The target is the Ltp-like helix-turn-helix domain-containing protein of Oceanobacillus, a putative surface-exposed lipoprotein, possibly represented here by a single domain. Its site is largely helical and mixes aromatic side chains with acidic and neutral polar ones. The binder is a 112-residue nanobody. All structures and outcomes described here are computed, not measured.

Target sequence: MSVSQENAIRQAESYLDFSAFSKSGLIEQLEYEGFSKEDATFAVENIEVDWRAQAVLHAESYLDFSGFSRSGLIDQLLYEGHSEADANYAAEQVGL

Starting nanobody: EVQLVESGGGLVQAGGSLRLSCVASGIGAGLFRVAWYRQPPGNERDWVATIRGDKTNYADSVKGRFTVSRDNAKNTLYLQMNSLEPEDTATYYCWDLTKDIWGQGTLVTVSS

A model of the two together, with the target as the first chain:
């Protein structure tokens, strides 16, 4: 594992401490920070993340500050890069 | 420490337009994942739009009237509001979702 790959992993773990992400969204965030696509993808694939649980946390963060319809929340979670299955699951878990 | 400051609010007639800014300053001040929220007087905050990179999603109530854009060189996000209605009266906030920080808000008043 390269120093760049180790740094990408540390950055990914740090972001997950503050915010919820989809898998694709976290890769994009790391690319924005200047990591190559290869290193960002490696980092996200080499950390253990429950992406379905991330969808639930993501839904909760939106609902903390606004109401949403079920279809509106699902649309927003799909926009964020969550799978349709995970977006539907998250909506059900937050009571929509 | 990163700070967000909204500006550009004011009084505008119904049917009018206004452009809001959200400026990030401080170390690590890039704007990648940012949402606009608004809080009408005496009500809870409502989600307006989110931008992630160059991809934007909007609440149904503002689709076709509001547009989010970004100027990365200035660390600034814009909300262009057209065809304003009295129901758009609110304090508008930007929220950096990655850093979990909010601006202090800018007031928009739309008179009939």
């Amino acid at each position: 594992m390269s120093v760049s790959q180790e740094n990408a992993i540390r950055q990914a773990e740090s972001y997950l401490d503050f915010s919820a992400f989809s898998k694709s969204g976290l890769i994009e965030q790391l690319e924005y920070e200047g990591f190559s696509k290869e290193d960002a993808t490696f980092a996200v694939e080499n950390i253990e993340v429950d992406w379905r649980a991330q969808a639930v946390l993501h839904a909760e963060s939106y609902l903390d500050f606004s109401g949403f319809s079920r279809s509106g929340l699902i649309d927003q979670l799909l926009y964020e890069g969550h799978s349709e299955a995970d977006a539907n699951y998250a909506a059900e878990q937050v009571g929509l | 420490e990163v700070q967000l400051v909204e500006s550009g609010g004011g009084l505008v007639q119904a049917g009018g337009s206004l452009r809001l800014s959200c400026v990030a300053s401080g170390i690590g001040a890039g704007l990648f994942r940012v949402a606009w929220y608004r809080q009408p007087p005496g009500n809870e905050r409502d989600w307006v739009a989110t931008i992630r990179g160059d991809k934007t999603n909007y609440a149904d109530s503002v689709k076709g009237r509001f547009t989010v854009s970004r100027d990365n060189a200035k660390n600034t996000l814009y909300l262009q509001m057209n065809s304003l209605e009295p129901e758009d009266t609110a304090t508008y906030y930007c929220w950096d979702l990655t850093k979990d920080i909010w601006g202090q808000g800018t007031l928009v008043t739309v008179s009939s």

Residues are numbered sequentially along each chain, not by an antibody scheme.

## Step 1: L97H

Binder L97, in CDR3, rests against target Y62 and hydrogen-bonds through its backbone to target S19. Predicted engagement of the target wanes with L97H. The histidine adds a hydrogen bond to S19, but it leaves Y62, as do binder W47 and T50. In this setting, the gains may be too small to offset that loss. The starting sequence remains the working design.

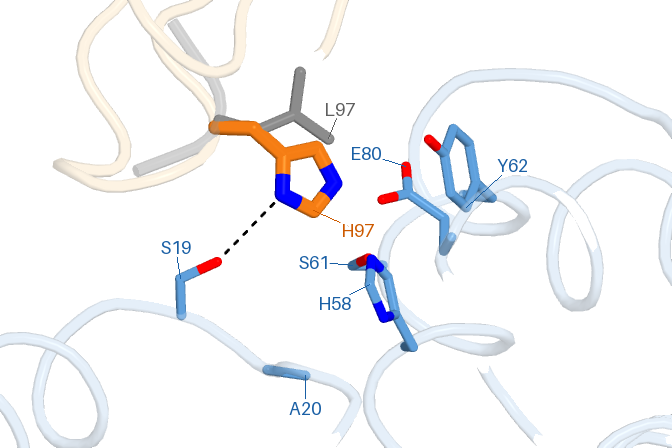
L97H is shown with target S19, A20 and Y62, with the old side chain gray, the new one orange and target residues blue. Each close-up shows one of several predicted models, with close polar atoms joined by dashes; the text follows the consensus of the predictions, so the two can differ.

## Step 2: T56D

Binder T56, in CDR2, only grazes target Y79. If tested, T56D should come out behind the working design. The variant has no reliable modelled placement, so its contacts are unknown. An extra negative charge may be unwelcome near this acidic surface. The mutation is dropped.

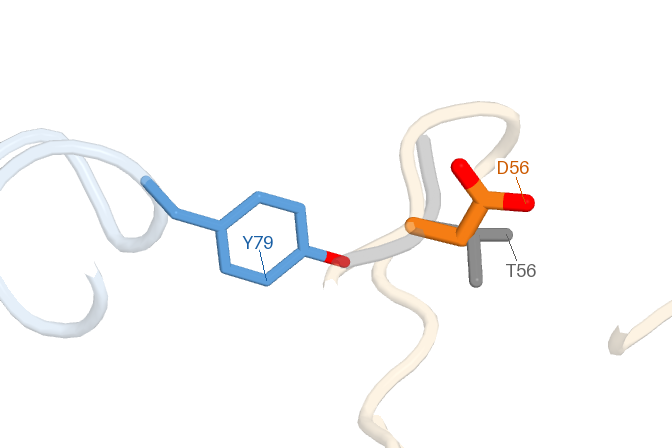
T56D is shown beside target Y79.

## Step 3: R33H

Binder R33, in CDR1, hydrogen-bonds to target S19 and the backbone of A20, and lies against target F21. In this binder, R33H is predicted to boost binding greatly. The histidine trades those contacts for a hydrogen bond to target E80. Binder R52 also settles against E80 and bonds to its backbone, while binder Y37 reaches the backbone of target Y62. The shorter side chain probably lets the surfaces fit more closely. R33H joins the working design.

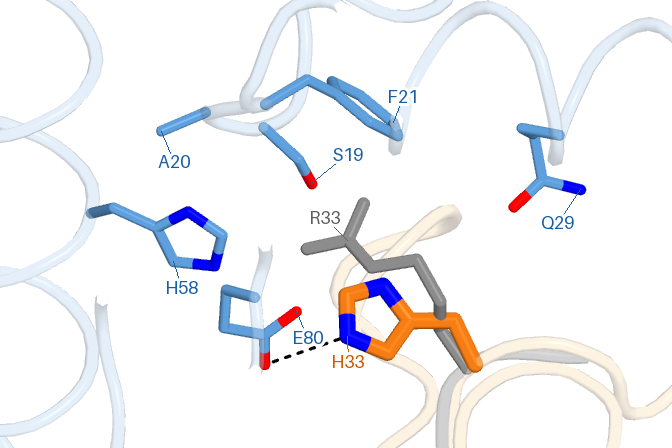
R33H is shown with target S19, A20, F21 and E80.

## Step 4: T56W

This mutation puts a large aromatic ring at binder T56, on the fringe of target Y79. Its expected effect is to reduce binding relative to the working design. Tryptophan makes no more contact than threonine, and the bonds that binder Y37 and R52 gained in step 3 disappear. The bulk may disturb the fit, and T56 stays.

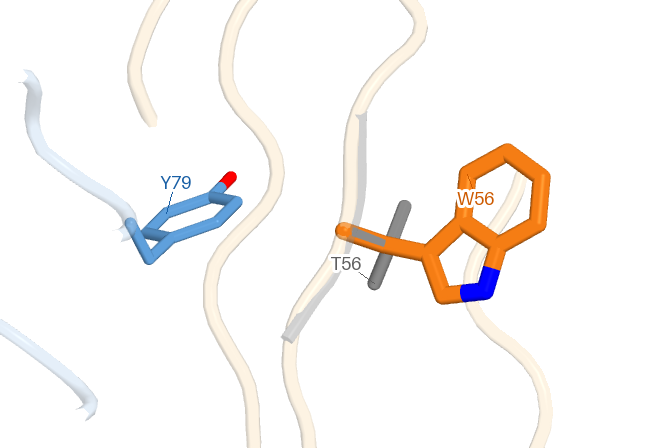
T56W is shown beside target Y79.

## Step 5: N57H

Binder N57, in CDR2, hydrogen-bonds to target D75 and Q76 and sits against Y79. The N57H variant is predicted to perform worse than the working design. Histidine touches the same residues but loses the bond to D75, which suggests that the compact amide suits this polar patch better. N57 is retained.

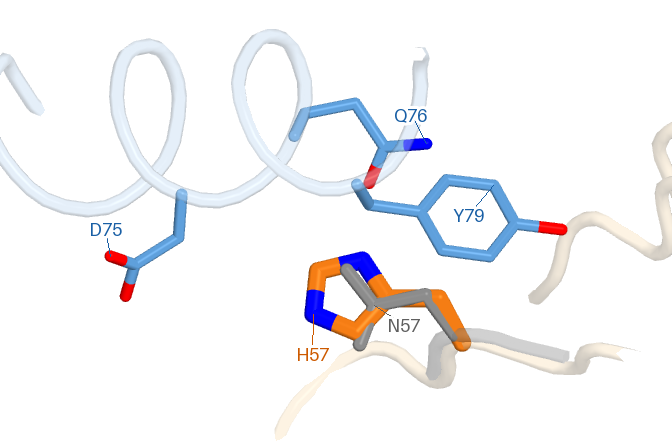
N57H is shown with target D75, Q76 and Y79.

## Step 6: T50S and R52F

Both mutations lie in CDR2. Binder T50 hydrogen-bonds to target Y62, Q76 and Y79, while binder R52 forms salt bridges with target E28 and E80 and bonds to the backbone of Y79 and E80. Under T50S and R52F, predicted affinity goes down sharply. No dependable arrangement of the complex emerges. Phenylalanine cannot replace arginine's charge or side-chain hydrogen bonds, a plausible cause, though T50S may contribute. Neither is kept.

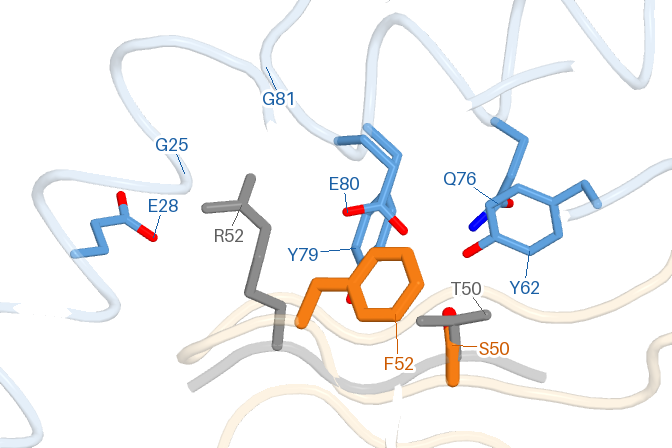
The T50S and R52F variant is laid onto the earlier design's pose, near target E28, Y62, Q76, Y79 and E80.

## Step 7: L97H with H33 present

Binder L97 still contacts target Y62 and S19, but the working design now carries H33. Predicted engagement intensifies with L97H. Contacts with Y62 are again lost, but this time the histidine nestles against target S19 and F21 and bonds to the backbone of A20. Binder R45 and W95 also gain contact with target F65.

S19, A20 and F21 are the residues that binder R33 once held. Its replacement probably frees room for H97, which would explain why the same mutation fares differently than in step 1. L97H is carried forward.

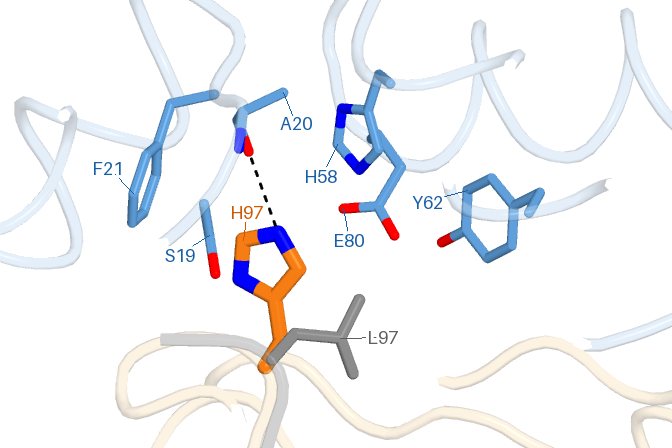
L97H is shown with target S19, A20, F21 and Y62.

## Step 8: R52Y and T56L

Binder R52 pairs with target E28 and E80 and lies along Y79, which binder T56 only skims. If tested, R52Y with T56L should come out far behind the working design. The binder's position is again uncertain. Loss of the positive charge between the glutamates is a likely reason, but T56L cannot be excluded. Both are discarded.

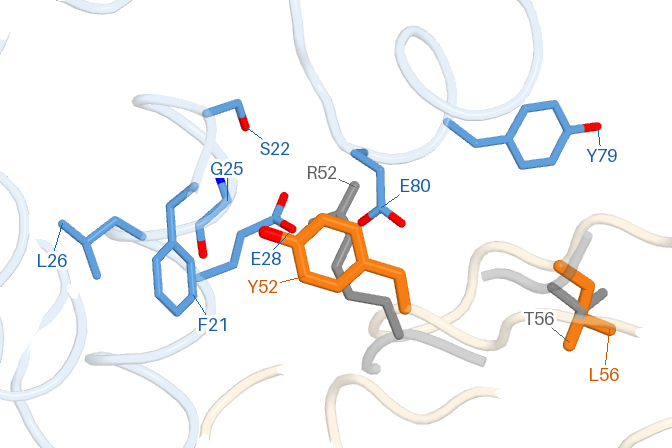
R52Y and T56L are shown near target E28, Y79 and E80.

## Step 9: G30S

Binder G30, in CDR1, makes only slight contact with target Y32. In this binder, G30S is not expected to alter binding appreciably. Serine leans on Y32 and binder T50 gains a backbone bond to target Y79, but binder L31 loses its backbone bond to Y32. These changes may cancel, and G30 stays.

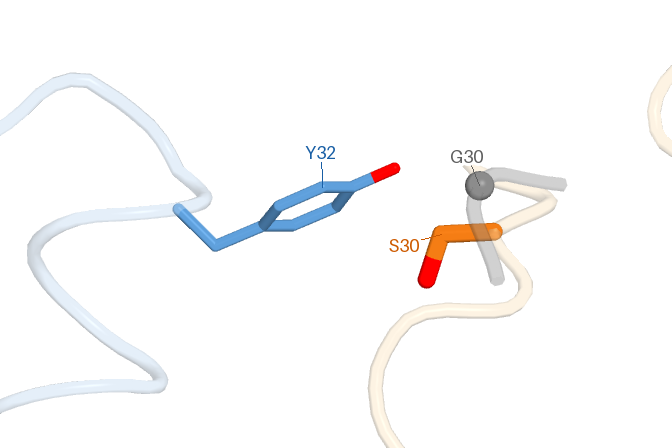
G30S is shown beside target Y32.

## Step 10: L31R

Binder L31, in CDR1, hydrogen-bonds to target Y32 through its backbone. What L31R does to predicted binding is reduce it greatly. Arginine loses that bond and hardly reaches Y32. The same bond vanished harmlessly in step 9, so the contacts do not explain so large a drop. L31 is retained.

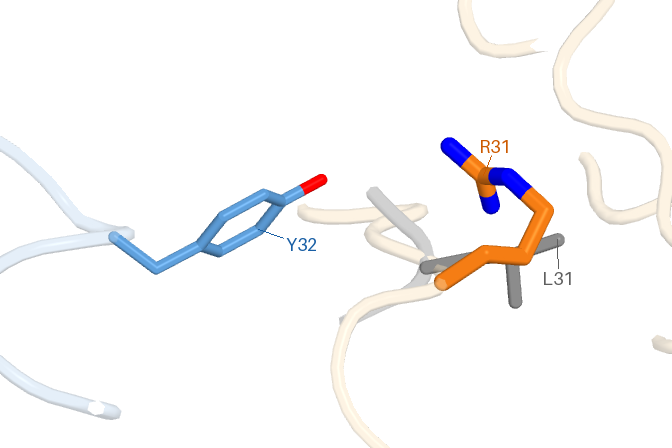
L31R is shown beside target Y32.

## Step 11: I51K and D100N

Binder I51, in CDR2, brushes target Y79, and binder D100, in CDR3, brushes target F18, S19 and F65. The variant with I51K and D100N is predicted to perform better than the working design. K51 remains peripheral, whereas N100 settles onto F18. Binder T50 trades its bond to target Q76 for a backbone bond to Y79, and binder N57 now rests on Q76. Both mutations make the binder's net charge more positive, which may suit an acidic target, but their contributions cannot be separated. Both enter the working design.

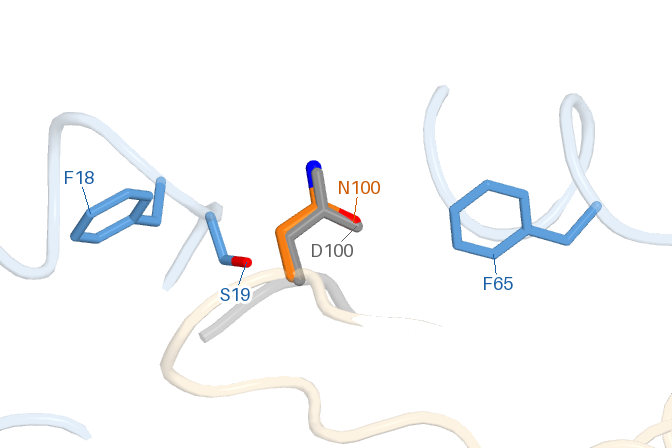
D100N is shown with target F18, S19 and F65.

## Step 12: N100E

Binder N100 lies against target F18. Under N100E, computed affinity goes down steeply. Glutamate touches both F18 and S19, so lack of contact is unlikely to be the problem. A negative charge is probably costly beside this aromatic patch, consistent with step 11, although glutamate's extra length may also matter. N100 stays.

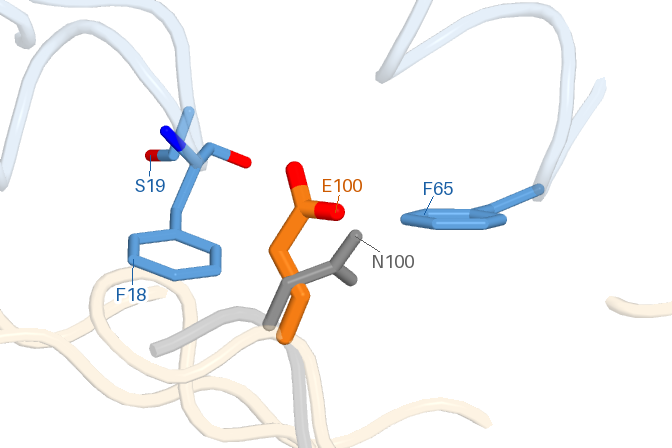
N100E is shown with target F18, S19 and F65.

## Step 13: R52L

Binder R52 now forms a salt bridge with target E28, and both bonds to and rests on target Y79 and E80. Predicted engagement wanes with R52L. Leucine keeps its backbone bond and nonpolar contact with Y79 but loses E28 and E80. This single mutation supports the inference that arginine's charged tip matters here. It is not adopted.

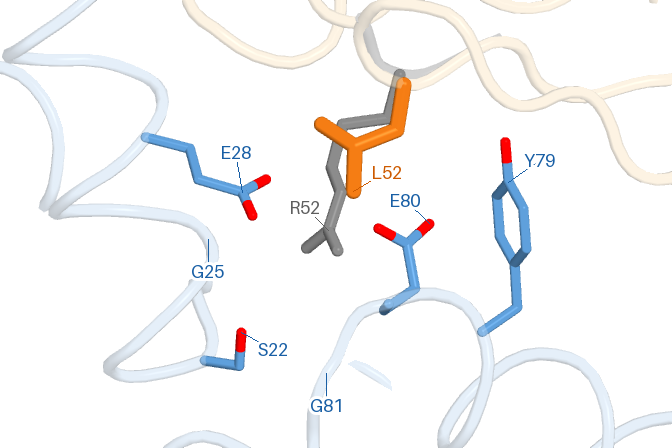
R52L is shown with target E28, Y79 and E80.

## Step 14: G30V and W95V

Binder G30 sits at the edge of target Y32, and binder W95, in CDR3, lies against target F65. If tested, G30V with W95V should come out well behind the working design. V30 meets Y32, but V95 has no lasting contact with the target. Binder H97 shifts toward F65, giving up its bond to target A20 and its close fit against S19. Removing the large ring may unsettle CDR3, though neither mutation is examined alone. Both are dropped.

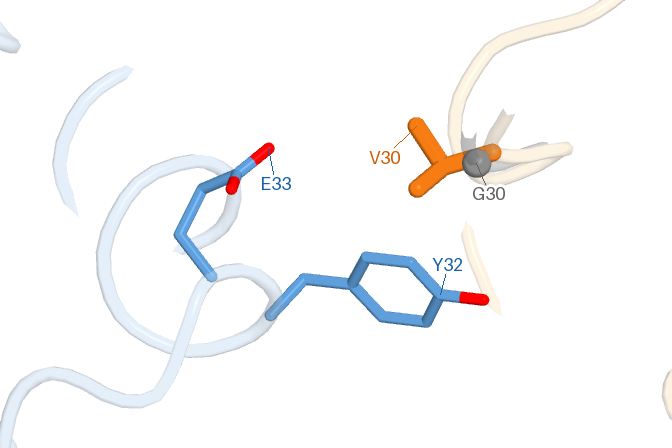
G30V is shown with target Y32 and E33.

## Step 15: H33R and H97N

Binder H33 hydrogen-bonds to target E80, while binder H97 occupies the target loop from S19 to F21. Together, H33R and H97N are predicted to reduce binding severely. R33 reclaims A20 and F21, bonds to target H58 and forms a salt bridge with E80, while N97 holds only S19. Binder R45 loses its bond to target F65, and binder N100 leaves F18. Arginine may displace CDR3 despite its own extensive contacts, but the asparagine could share the blame. Both histidines stay.

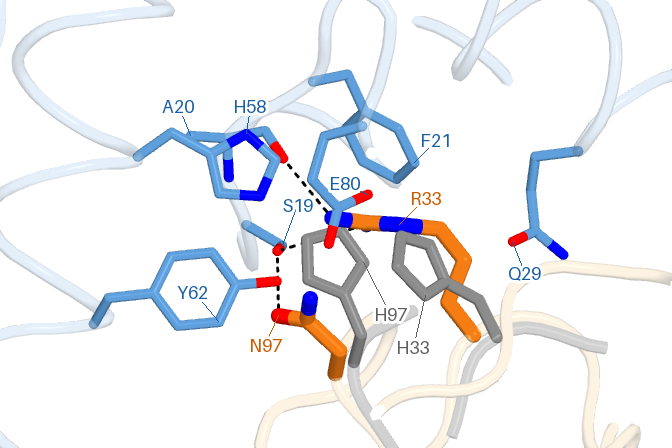
H33R and H97N are shown with target S19, A20, F21, H58 and E80.

## Step 16: R52K and T98Q

Binder R52 spans target E28, Y79 and E80, and binder T98, in CDR3, rests on target Y15 and Q29, hydrogen-bonding to the latter. The expected effect of R52K with T98Q is to reduce binding. Lysine keeps the backbone bonds but pairs with E80 instead of E28, and Q98 adds a bond to Y15. Charge alone may not replace arginine's reach, although T98Q could also be responsible. Neither is kept.

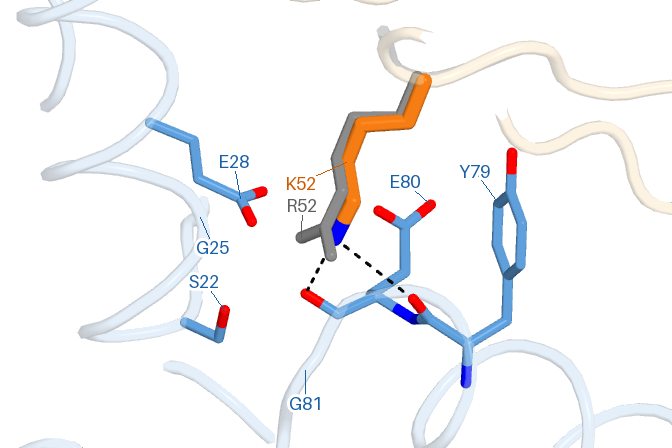
R52K is shown with target E28, Y79 and E80.

## Step 17: F32H

Binder F32, in CDR1, lies across target E28, Q29 and Y32. The F32H variant is predicted to perform on par with the working design. Histidine keeps Q29 and Y32 but loses E28, while binder L31 regains its backbone bond to Y32. Either flat ring appears adequate, and F32 remains.

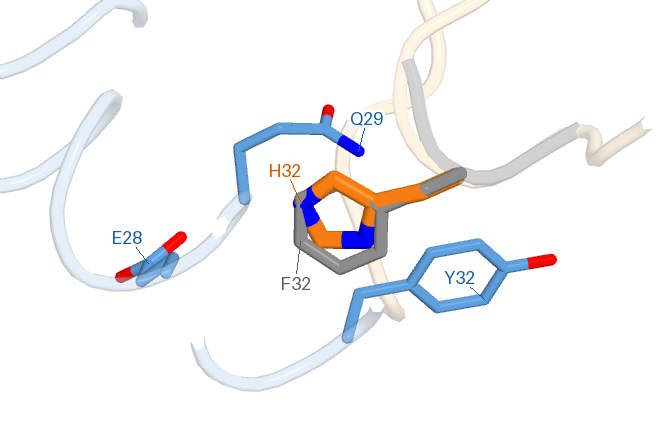
F32H is shown with target E28, Q29 and Y32.

## Step 18: K55R and T56Y

In CDR2, binder K55 bonds through its backbone to target Y79, which binder T56 touches only lightly. Under K55R and T56Y, predicted affinity goes down markedly. R55 gains a salt bridge with target E28 and rests on Y79, Y56 stays peripheral, and binder N57 no longer rests on target Q76. The contacts do not account for the size of the drop, though bulk at position 56 also fared poorly in step 4. Both mutations are discarded.

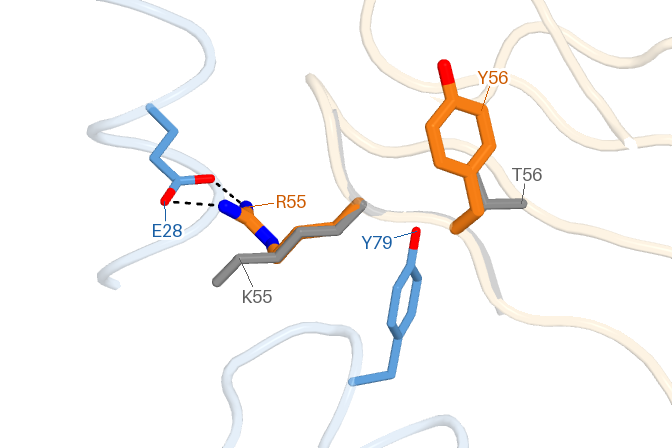
K55R and T56Y are shown with target E28 and Y79.

## The final design

The best design is that of step 11, carrying R33H, I51K, L97H and D100N. It is predicted to bind far better than the starting nanobody, and its interface is modelled with confidence.

Final sequence: EVQLVESGGGLVQAGGSLRLSCVASGIGAGLFHVAWYRQPPGNERDWVATKRGDKTNYADSVKGRFTVSRDNAKNTLYLQMNSLEPEDTATYYCWDHTKNIWGQGTLVTVSS

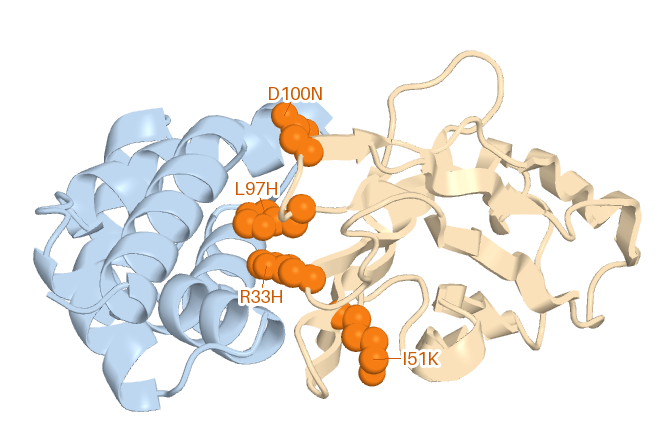
The final complex shows the target in pale blue, the binder in pale orange and the side chains that differ from the start as orange spheres.

## What the target wants

The predictions favor histidines at binder positions 33 and 97, one bonding to target E80 and the other fitting the S19 to F21 loop. H97 helps only after R33 is replaced. In CDR2, they favor arginine at 52 to span target E28, Y79 and E80, and asparagine at 57 against Q76 and Y79, with T50 and K55 also holding Y79. A neutral amide at binder 100 suits target F18.

Elsewhere, binder Y37, R45, W95 and W102 surround target F65, binder W47 covers target F68 and Q76, and binder T98 meets target Y15 and Q29. Most of these positions are never varied, so their preferences remain open. Phenylalanine or histidine serves at binder 32, and glycine or serine at 30.

The predictions disfavor acidic residues at binder 56 and 100, bulk at 56, arginine at 31 and the loss of arginine at 52. Added contacts are no guarantee of stronger predicted binding, since several variants gain a hydrogen bond or salt bridge and still fare worse.